# Nanobody design against a DUF1488 domain-containing protein

The target is a DUF1488 domain-containing protein from Hyphomicrobiales.

Target sequence: MTIQFPNESRYYDAALHAVRFPGHDGAMDAPFFVDEDALKQIQPGTGSDEAGLLDAFDLSREKIHTAAARV

Starting nanobody, numbered sequentially: QVQLQESGGGLVQAGGSLRLSCAASGSISSAYAVTWYRQAPGKQREWVATMYRSGNTNYASSVEGRFTLSRDNAKNTVYLQMNSLKPEDTAVYYCNLEEGYDDYWGQGTQVTVSS

Computed backbone of the complex, before any changes:
């Protein structure tokens, strides 16, 4: 549809134990989140710590962006 | 294109050790992970261990403390050191390299642990 992810940055959100990443719907940026359970479904080798979630996100960024772009 | 070749499998008695190798040929340009899976006859393929480009490693609980990943970047090779082997570890072991949408698989190497 219209959600894109031109900004490839990401951030570990300790309160949610999830990776936060920015998306853009043509008008404004919006935050998106992917948690440990979702990352493990994509990548079984996901570590449970901050570095593990970030490694898994970086490996699967394209898949995560594609899934998140579906409205 | 990346091609993977596993080696190091064989027959070993319970309590023994083996070291598997996963040698990659070709170019790897971005974030990647090398993962070992195993599949016993009639069972689903099981995740064993993963090493990311960062060097971080994660293991399935069934093998943690017994199996150790390492790598030699000059040879583009990841090793799986398997100690204290049990008959339940008997399977074909597959090396997988994931890079973005691309998945590369080796042909597998048989590990057989006798009692």
């Amino acid at each position: 549809m219209t959600i894109q992810f031109p900004n490839e940055s990401r951030y570990y959100d300790a309160a949610l134990h999830a990776v936060r990443f920015p998306g853009h719907d043509g008008a404004m940026d919006a935050p998106f989140f992917v948690d440990e359970d979702a990352l493990k479904q994509i990548q079984p080798g996901t570590g449970s710590d901050e570095a593990g979630l970030l490694d898994a996100f970086d490996l699967s960024r394209e898949k995560i962006h594609t899934a998140a772009a579906r409205v | 294109q990346v091609q993977l070749q596993e080696s190091g499998g064989g027959l070993v008695q319970a309590g023994g050790s083996l070291r598997l190798s996963c040698a990659a040929s070709g170019s790897i340009s971005s974030a990647y992970a090398v993962t070992w899976y195993r599949q016993a006859p009639g069972k689903q393929r099981e995740w064993v261990a993963t090493m990311y480009r960062s060097g971080n490693t994660n293991y399935a609980s069934s093998v943690e403390g017994r199996f150790t990943l390492s790598r030699d970047n000059a040879k583009n090779t990841v090793y799986l050191q398997m100690n204290s082997l049990k008959p339940e570890d008997t399977a074909v072991y597959y090396c997988n390299l994931e890079e973005g949408y691309d998945d590369y698989w080796g042909q597998g190497t048989q590990v057989t642990v006798s009692s």

All structures and binding effects here are computed by a prediction model, not measured.

## CDR2 and the target loop around Gly45

The first variant combines p.Tyr52Phe and p.Asn58Met. Both original CDR2 residues hydrogen-bond to the backbone of target Gly45, and Tyr52 also packs against target Gln43, Gly45, Asp55, Ala56 and Leu59. The variant is predicted to bind far worse than the starting design, which remains the reference. No reliable pose emerges. Methionine cannot replace asparagine's hydrogen bond, a possible cause that this pair does not isolate.

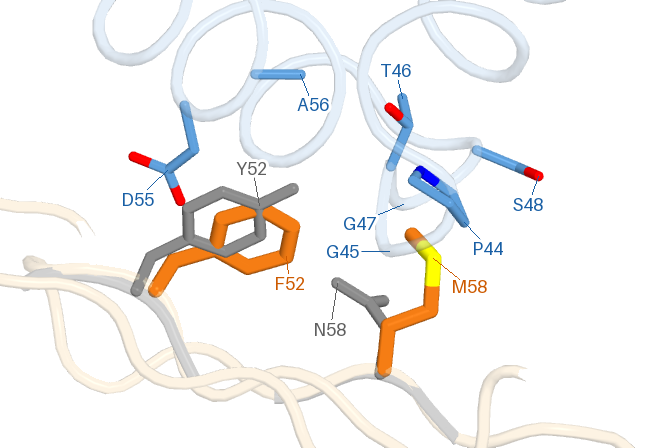
Changes p.Tyr52Phe and p.Asn58Met overlaid on the earlier pose near target Gly45 and Asp55, with old side chains gray, new ones orange and target residues blue. Here and below, any dashes link polar atoms that lie close in one sampled model; the text counts only contacts that most of the models share.

Next, p.Tyr32Trp enlarges a CDR1 residue that grazes target Leu59, while p.Thr50Gly removes a CDR2 side chain resting on target Gly45. This scores far below the reference and cannot be placed confidently. Extra bulk or a loosened CDR2 strand could be responsible.

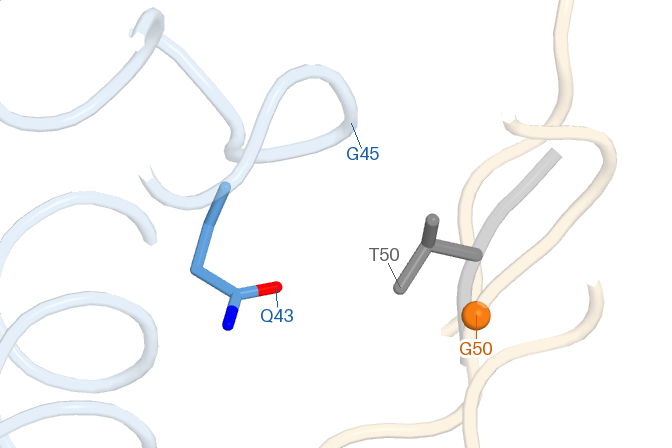
Change p.Thr50Gly beside target Gln43 and Gly45.

With p.Thr50Arg, the same contact with target Gly45 is altered alongside p.Gly100Ser, at a CDR3 glycine lightly touching target Leu59, Glu62 and Lys63. A much weaker binder is expected. The pose is uncertain, but arginine may crowd the target loop, or serine may restrict CDR3.

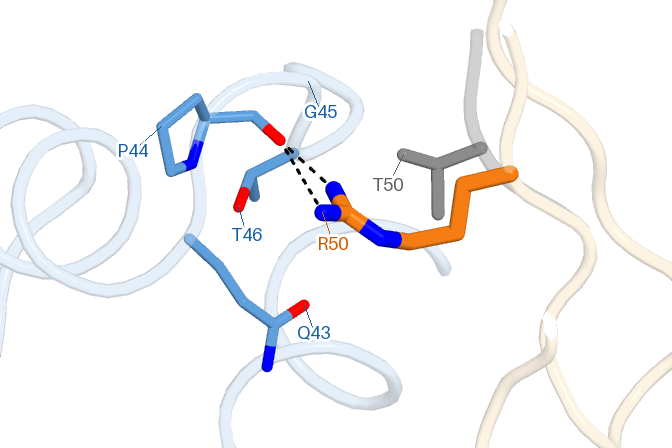
Change p.Thr50Arg near target Gln43 to Thr46.

The pair p.Tyr32Leu and p.Tyr52Ala replaces two binder rings, one at the edge of target Leu59 and one spanning the target's Gly45 loop and Asp55 helix. It is inferior by the score, with no dependable pose. Alanine probably leaves the space between loop and helix unfilled.

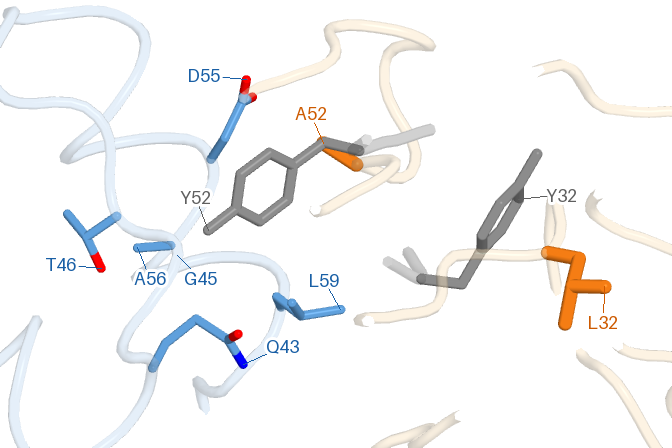
Changes p.Tyr52Ala and p.Tyr32Leu near target Gly45, Ala56 and Leu59.

Now p.Tyr52Phe returns with p.Arg53Phe, at a CDR2 arginine that has no lasting target contact. The pair is predicted to bind better and becomes the reference. Binder Phe52 keeps the tyrosine's packing without its hydrogen bond, while Phe53 makes no stable contact. The contacts do not explain the gain, but the hydroxyl looks dispensable, which casts suspicion on p.Asn58Met in the first variant.

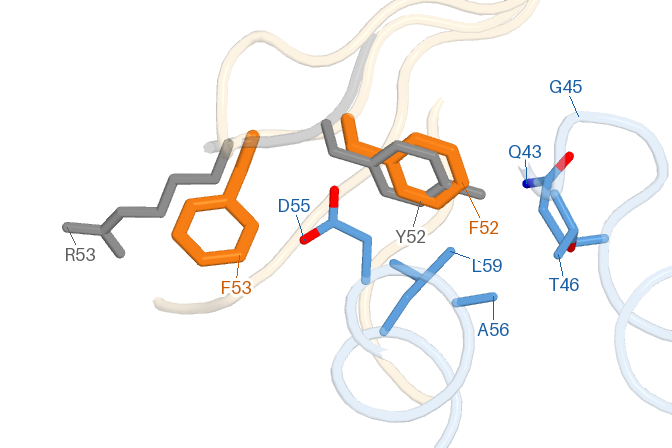
Changes p.Tyr52Phe and p.Arg53Phe with target Gln43, Gly45, Asp55 and Leu59.

## CDR2 against the target helix at Asp55

Changes p.Phe52Ile and p.Tyr101Met replace that central ring and a CDR3 tyrosine, which packs on target Glu62 and Lys63 and hydrogen-bonds to target Thr66 and the Glu62 backbone. Together they are expected to hurt greatly. No convincing complex forms; branched isoleucine may fit poorly where a flat ring lay.

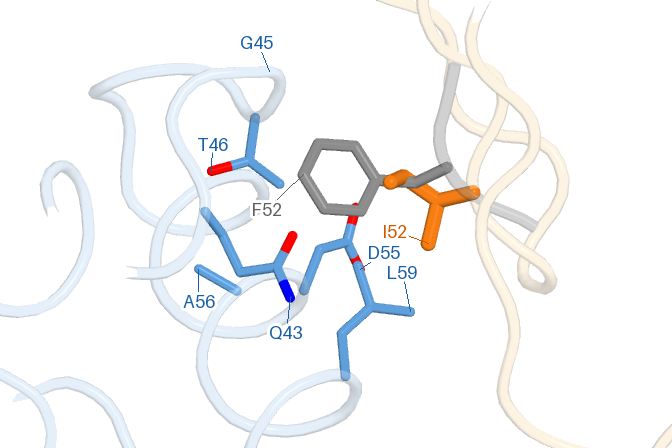
Change p.Phe52Ile among target Gly45, Ala56 and Leu59.

Alone, p.Ser54Asn lengthens a CDR2 side chain that hydrogen-bonds to target Asp55. It scores below the reference. The bond survives, and binder Glu98 and Asp103 even gain a hydrogen bond to target Ser60 and a salt bridge to target Lys63, respectively. These contacts leave the decline unexplained, though serine may simply fit better.

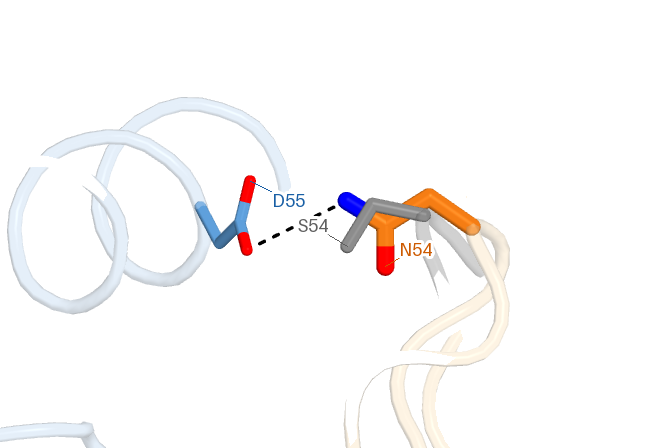
Change p.Ser54Asn beside target Asp55.

Another single change, p.Phe52Asn, puts an amide in place of the ring between target Gly45 and Leu59. Binding is predicted to be much worse, and the pose becomes unreliable. This isolates the position's importance: a small polar group probably cannot supply the broad packing surface.

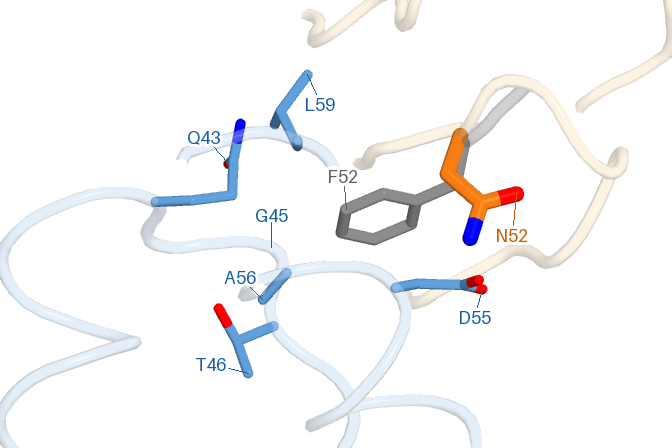
Change p.Phe52Asn overlaid on the earlier pose near target Gly45, Ala56 and Leu59.

In CDR1, p.Tyr32Thr shrinks the residue that brushes target Leu59. The score is essentially unchanged, and the reference keeps tyrosine. Threonine makes the same marginal contact, suggesting that the ring contributes little.

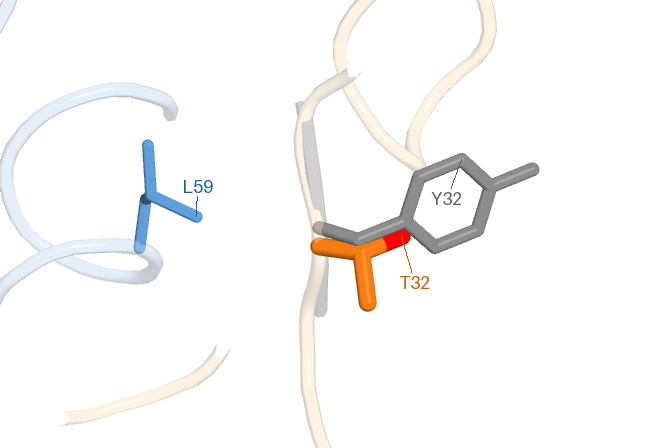
Change p.Tyr32Thr near target Leu59.

Combining p.Phe52Ser with p.Ser54Ile alters both the central packing residue and a hydrogen-bond donor to target Asp55. The result is far inferior by the score. No pose is trustworthy, plausibly because serine fills too little space and isoleucine offers the carboxylate no partner.

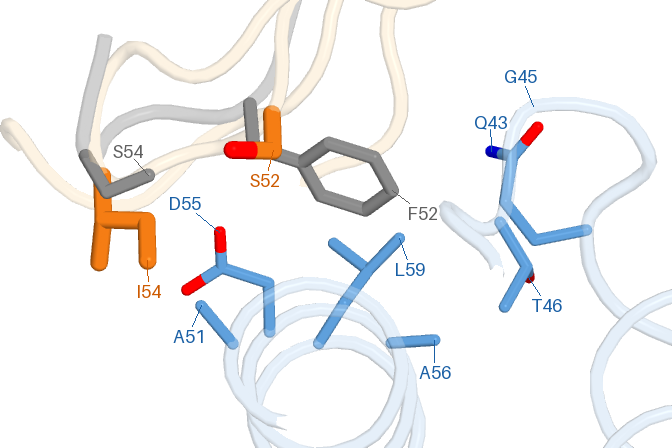
Changes p.Phe52Ser and p.Ser54Ile overlaid on the earlier pose near target Gly45, Asp55 and Leu59.

The next variant enlarges the central ring through p.Phe52Trp and adds p.Tyr101Asp at the tyrosine lying on target Glu62 and Lys63. It is expected to be a weaker binder. Tryptophan retains the packing and reaches target Thr46, but binder Asn58 loses its bond to target Gly45, and binder Asp101 sits near the like charge of target Glu62. Either a displaced loop contact or repulsion could account for the drop.

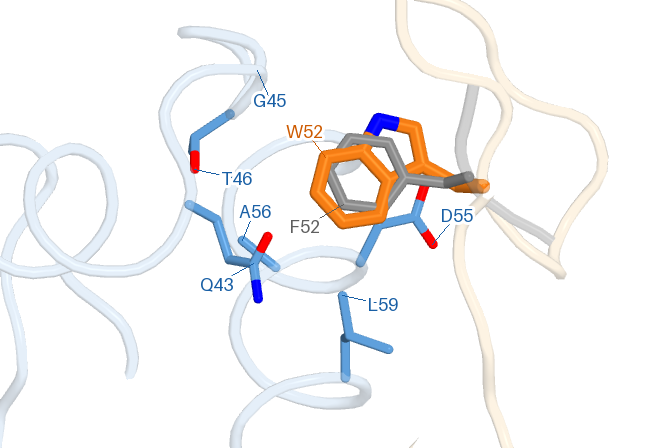
Change p.Phe52Trp among target Gly45, Thr46, Ala56 and Leu59.

## CDR3 and the flanking contacts

Changes p.Ser54Tyr and p.Glu98Tyr replace the serine bonded to target Asp55 and a CDR3 glutamate. That glutamate hydrogen-bonds to target Gln43, packs on target Leu59 and forms a salt bridge with target Lys63. The variant scores well below the reference, without a credible pose. Both rings may crowd polar sites, and the charge pairing is no longer possible.

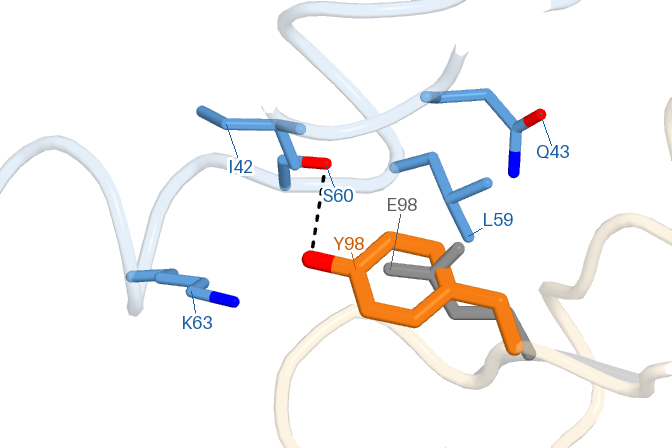
Change p.Glu98Tyr near target Gln43, Leu59 and Lys63.

With p.Thr35Ile and p.Gly100Leu, hydrophobic bulk replaces a CDR1 threonine skimming target Gln43 and the glycine skimming target Leu59 and Lys63. Much worse binding is predicted, and placement is uncertain. Light contact need not mean spare room, and CDR3 may depend on glycine's backbone freedom.

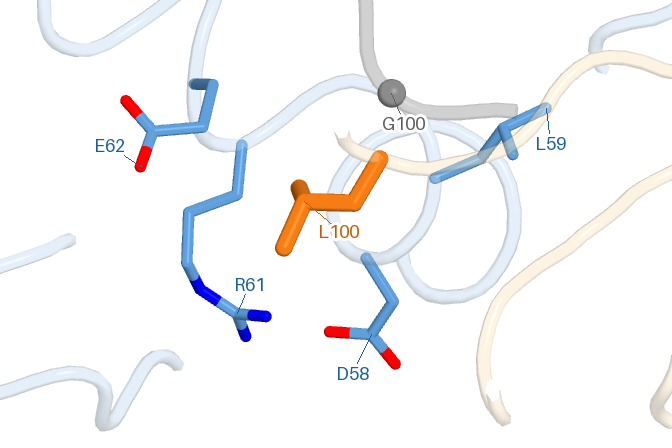
Change p.Gly100Leu near target Asp58, Leu59 and Glu62.

The pair p.Tyr32Arg and p.Asn58Ser alters the peripheral contact with target Leu59 and the hydrogen bond to the target's Gly45 backbone. It is expected to hurt substantially, and no firm pose is found. Serine may be too short to reach that backbone, although the arginine could also contribute.

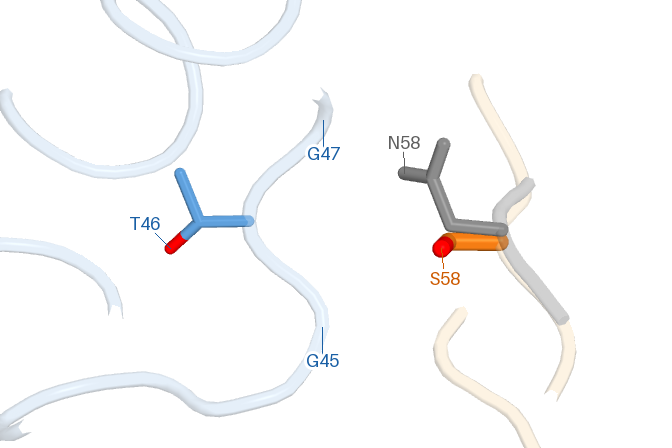
Change p.Asn58Ser beside target Gly45, Thr46 and Gly47.

Change p.Glu99Gln neutralizes a CDR3 residue with no persistent target contact. This variant is superior by the score and becomes the reference. Binder Gln99 only brushes target Leu59, so the benefit may come from removing negative charge near the target's acidic Asp55, Asp58 and Glu62.

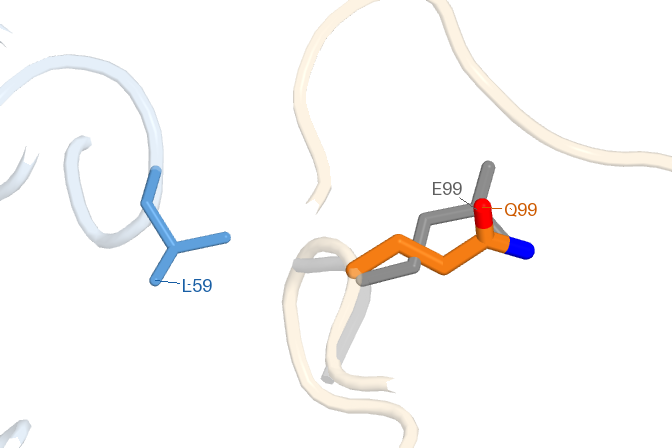
Change p.Glu99Gln near target Leu59.

## The CDR2 rings and the helix around Lys63

In this reference, binder Phe52 also reaches target Thr46, and binder Phe53 packs on target Asp58. Replacing both, through p.Phe52Val and p.Phe53Asn, gives a variant expected to be a far weaker binder. The pose is unresolved, consistent with too little surface remaining against the helix.

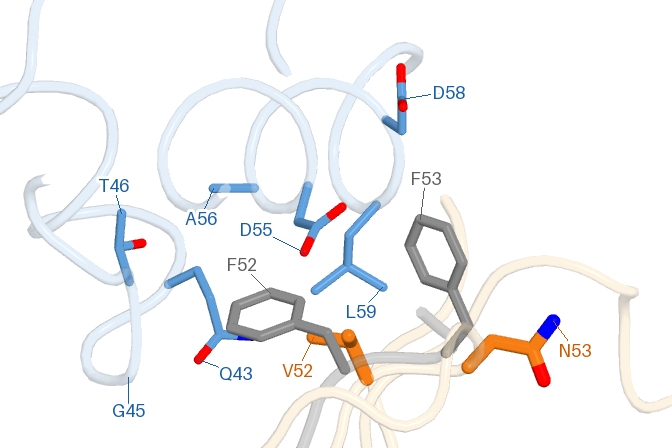
Changes p.Phe52Val and p.Phe53Asn near target Gly45, Asp58 and Leu59.

Next, p.Phe53Ser replaces the ring on target Asp58, and p.Glu98Leu replaces the glutamate linking target Gln43, Leu59 and Lys63. The pair scores far below the reference. Serine makes no lasting contact, and leucine keeps only the Leu59 packing. Binder Thr50 picks up a hydrogen bond to target Gln43, apparently too little to offset the lost ring and salt bridge.

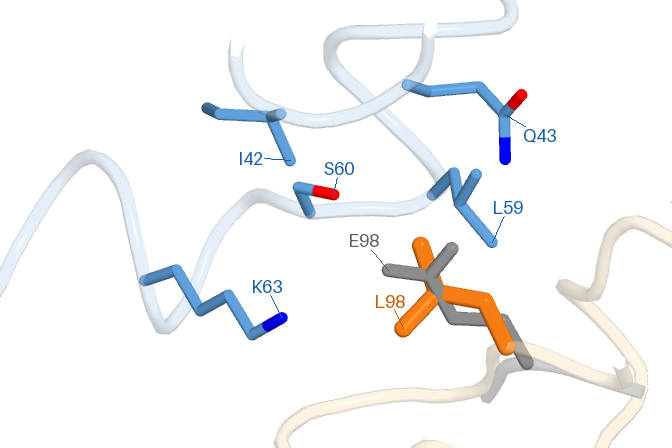
Change p.Glu98Leu near target Gln43, Leu59 and Lys63.

Pairing p.Phe52Asn with p.Glu98Leu revisits the central ring and the partner of target Lys63. This is predicted to bind much worse and yields no reliable complex. The asparagine has a large predicted cost alone, so little can be inferred about the leucine.

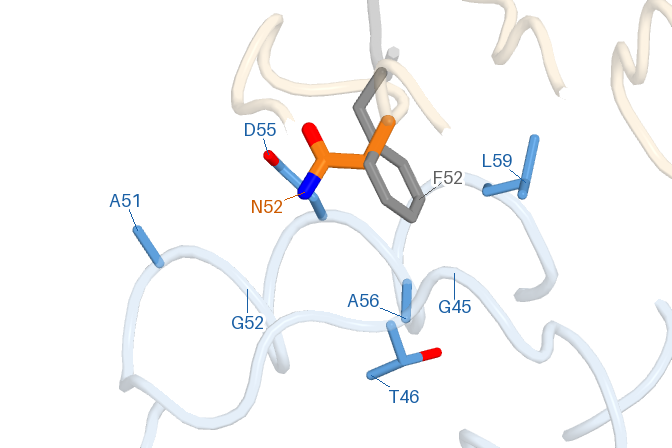
Change p.Phe52Asn overlaid on the earlier pose near target Gly45, Asp55 and Leu59.

Changes p.Ala33Gly and p.Tyr101Gly remove a CDR1 methyl group packed on target Leu59 and the ring engaging target Glu62, Lys63 and Thr66. The variant scores above the reference and replaces it. Both glycines touch the target only lightly. Binder Glu98 gives up target Leu59, but gains a hydrogen bond to target Ser60 and packs on target Ser60 and Lys63. Binder Thr50 and Phe52 lose their packing on target Gly45 and Thr46, respectively. Less bulk may let CDR3 settle differently against the helix, though neither change can be credited alone.

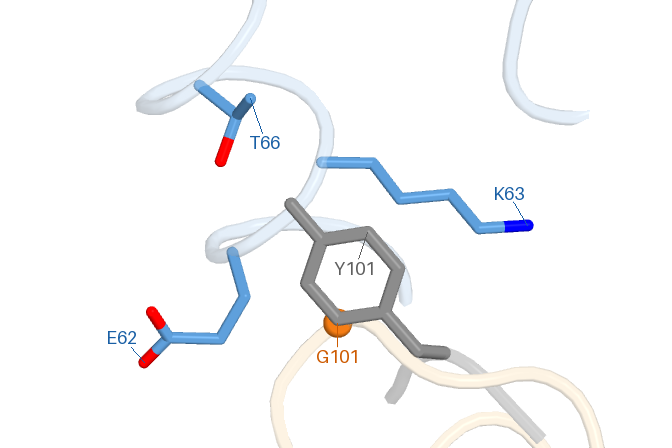
Change p.Tyr101Gly near target Glu62, Lys63 and Thr66.

## What this target wants from a binder

The best design carries p.Ala33Gly, p.Tyr52Phe, p.Arg53Phe, p.Glu99Gln and p.Tyr101Gly. It is predicted to bind far better than the start, with a confidently modelled interface.

Final sequence: QVQLQESGGGLVQAGGSLRLSCAASGSISSAYGVTWYRQAPGKQREWVATMFFSGNTNYASSVEGRFTLSRDNAKNTVYLQMNSLKPEDTAVYYCNLEQGGDDYWGQGTQVTVSS

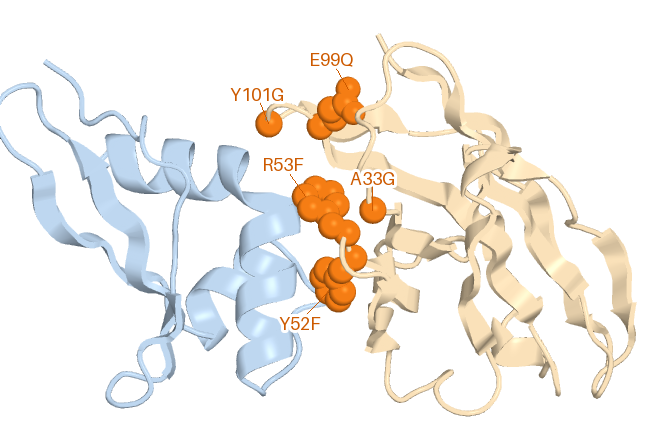
The final complex, with the target pale blue, the binder pale orange and side chains that differ from the start as orange spheres.

The predictions favor an aromatic ring at binder position 52, with phenylalanine bridging the target's Gln43 and Gly45 to its Asp55, Ala56 and Leu59. Binder Phe53 extends the packing to target Asp58 and Leu59. Framework Tyr37 and Trp47, never varied, cover target Pro44.

Around this core, they favor compact polar side chains: binder Ser54 and Asn56 for target Asp55, and binder Asn58 for the target's Gly45 backbone. In CDR3, acidic Glu98 and Asp103 pair with target Lys63, while neutral glutamine is preferred at binder position 99. Glycines at binder positions 33 and 101 are favored together, and position 32 tolerates threonine.

The clearest thing to avoid is a non-aromatic residue at binder position 52. Replacing binder Thr50, Asn58, Glu98 or Gly100, or placing an acid beside target Glu62, also looks unfavorable, although that evidence comes only from paired changes.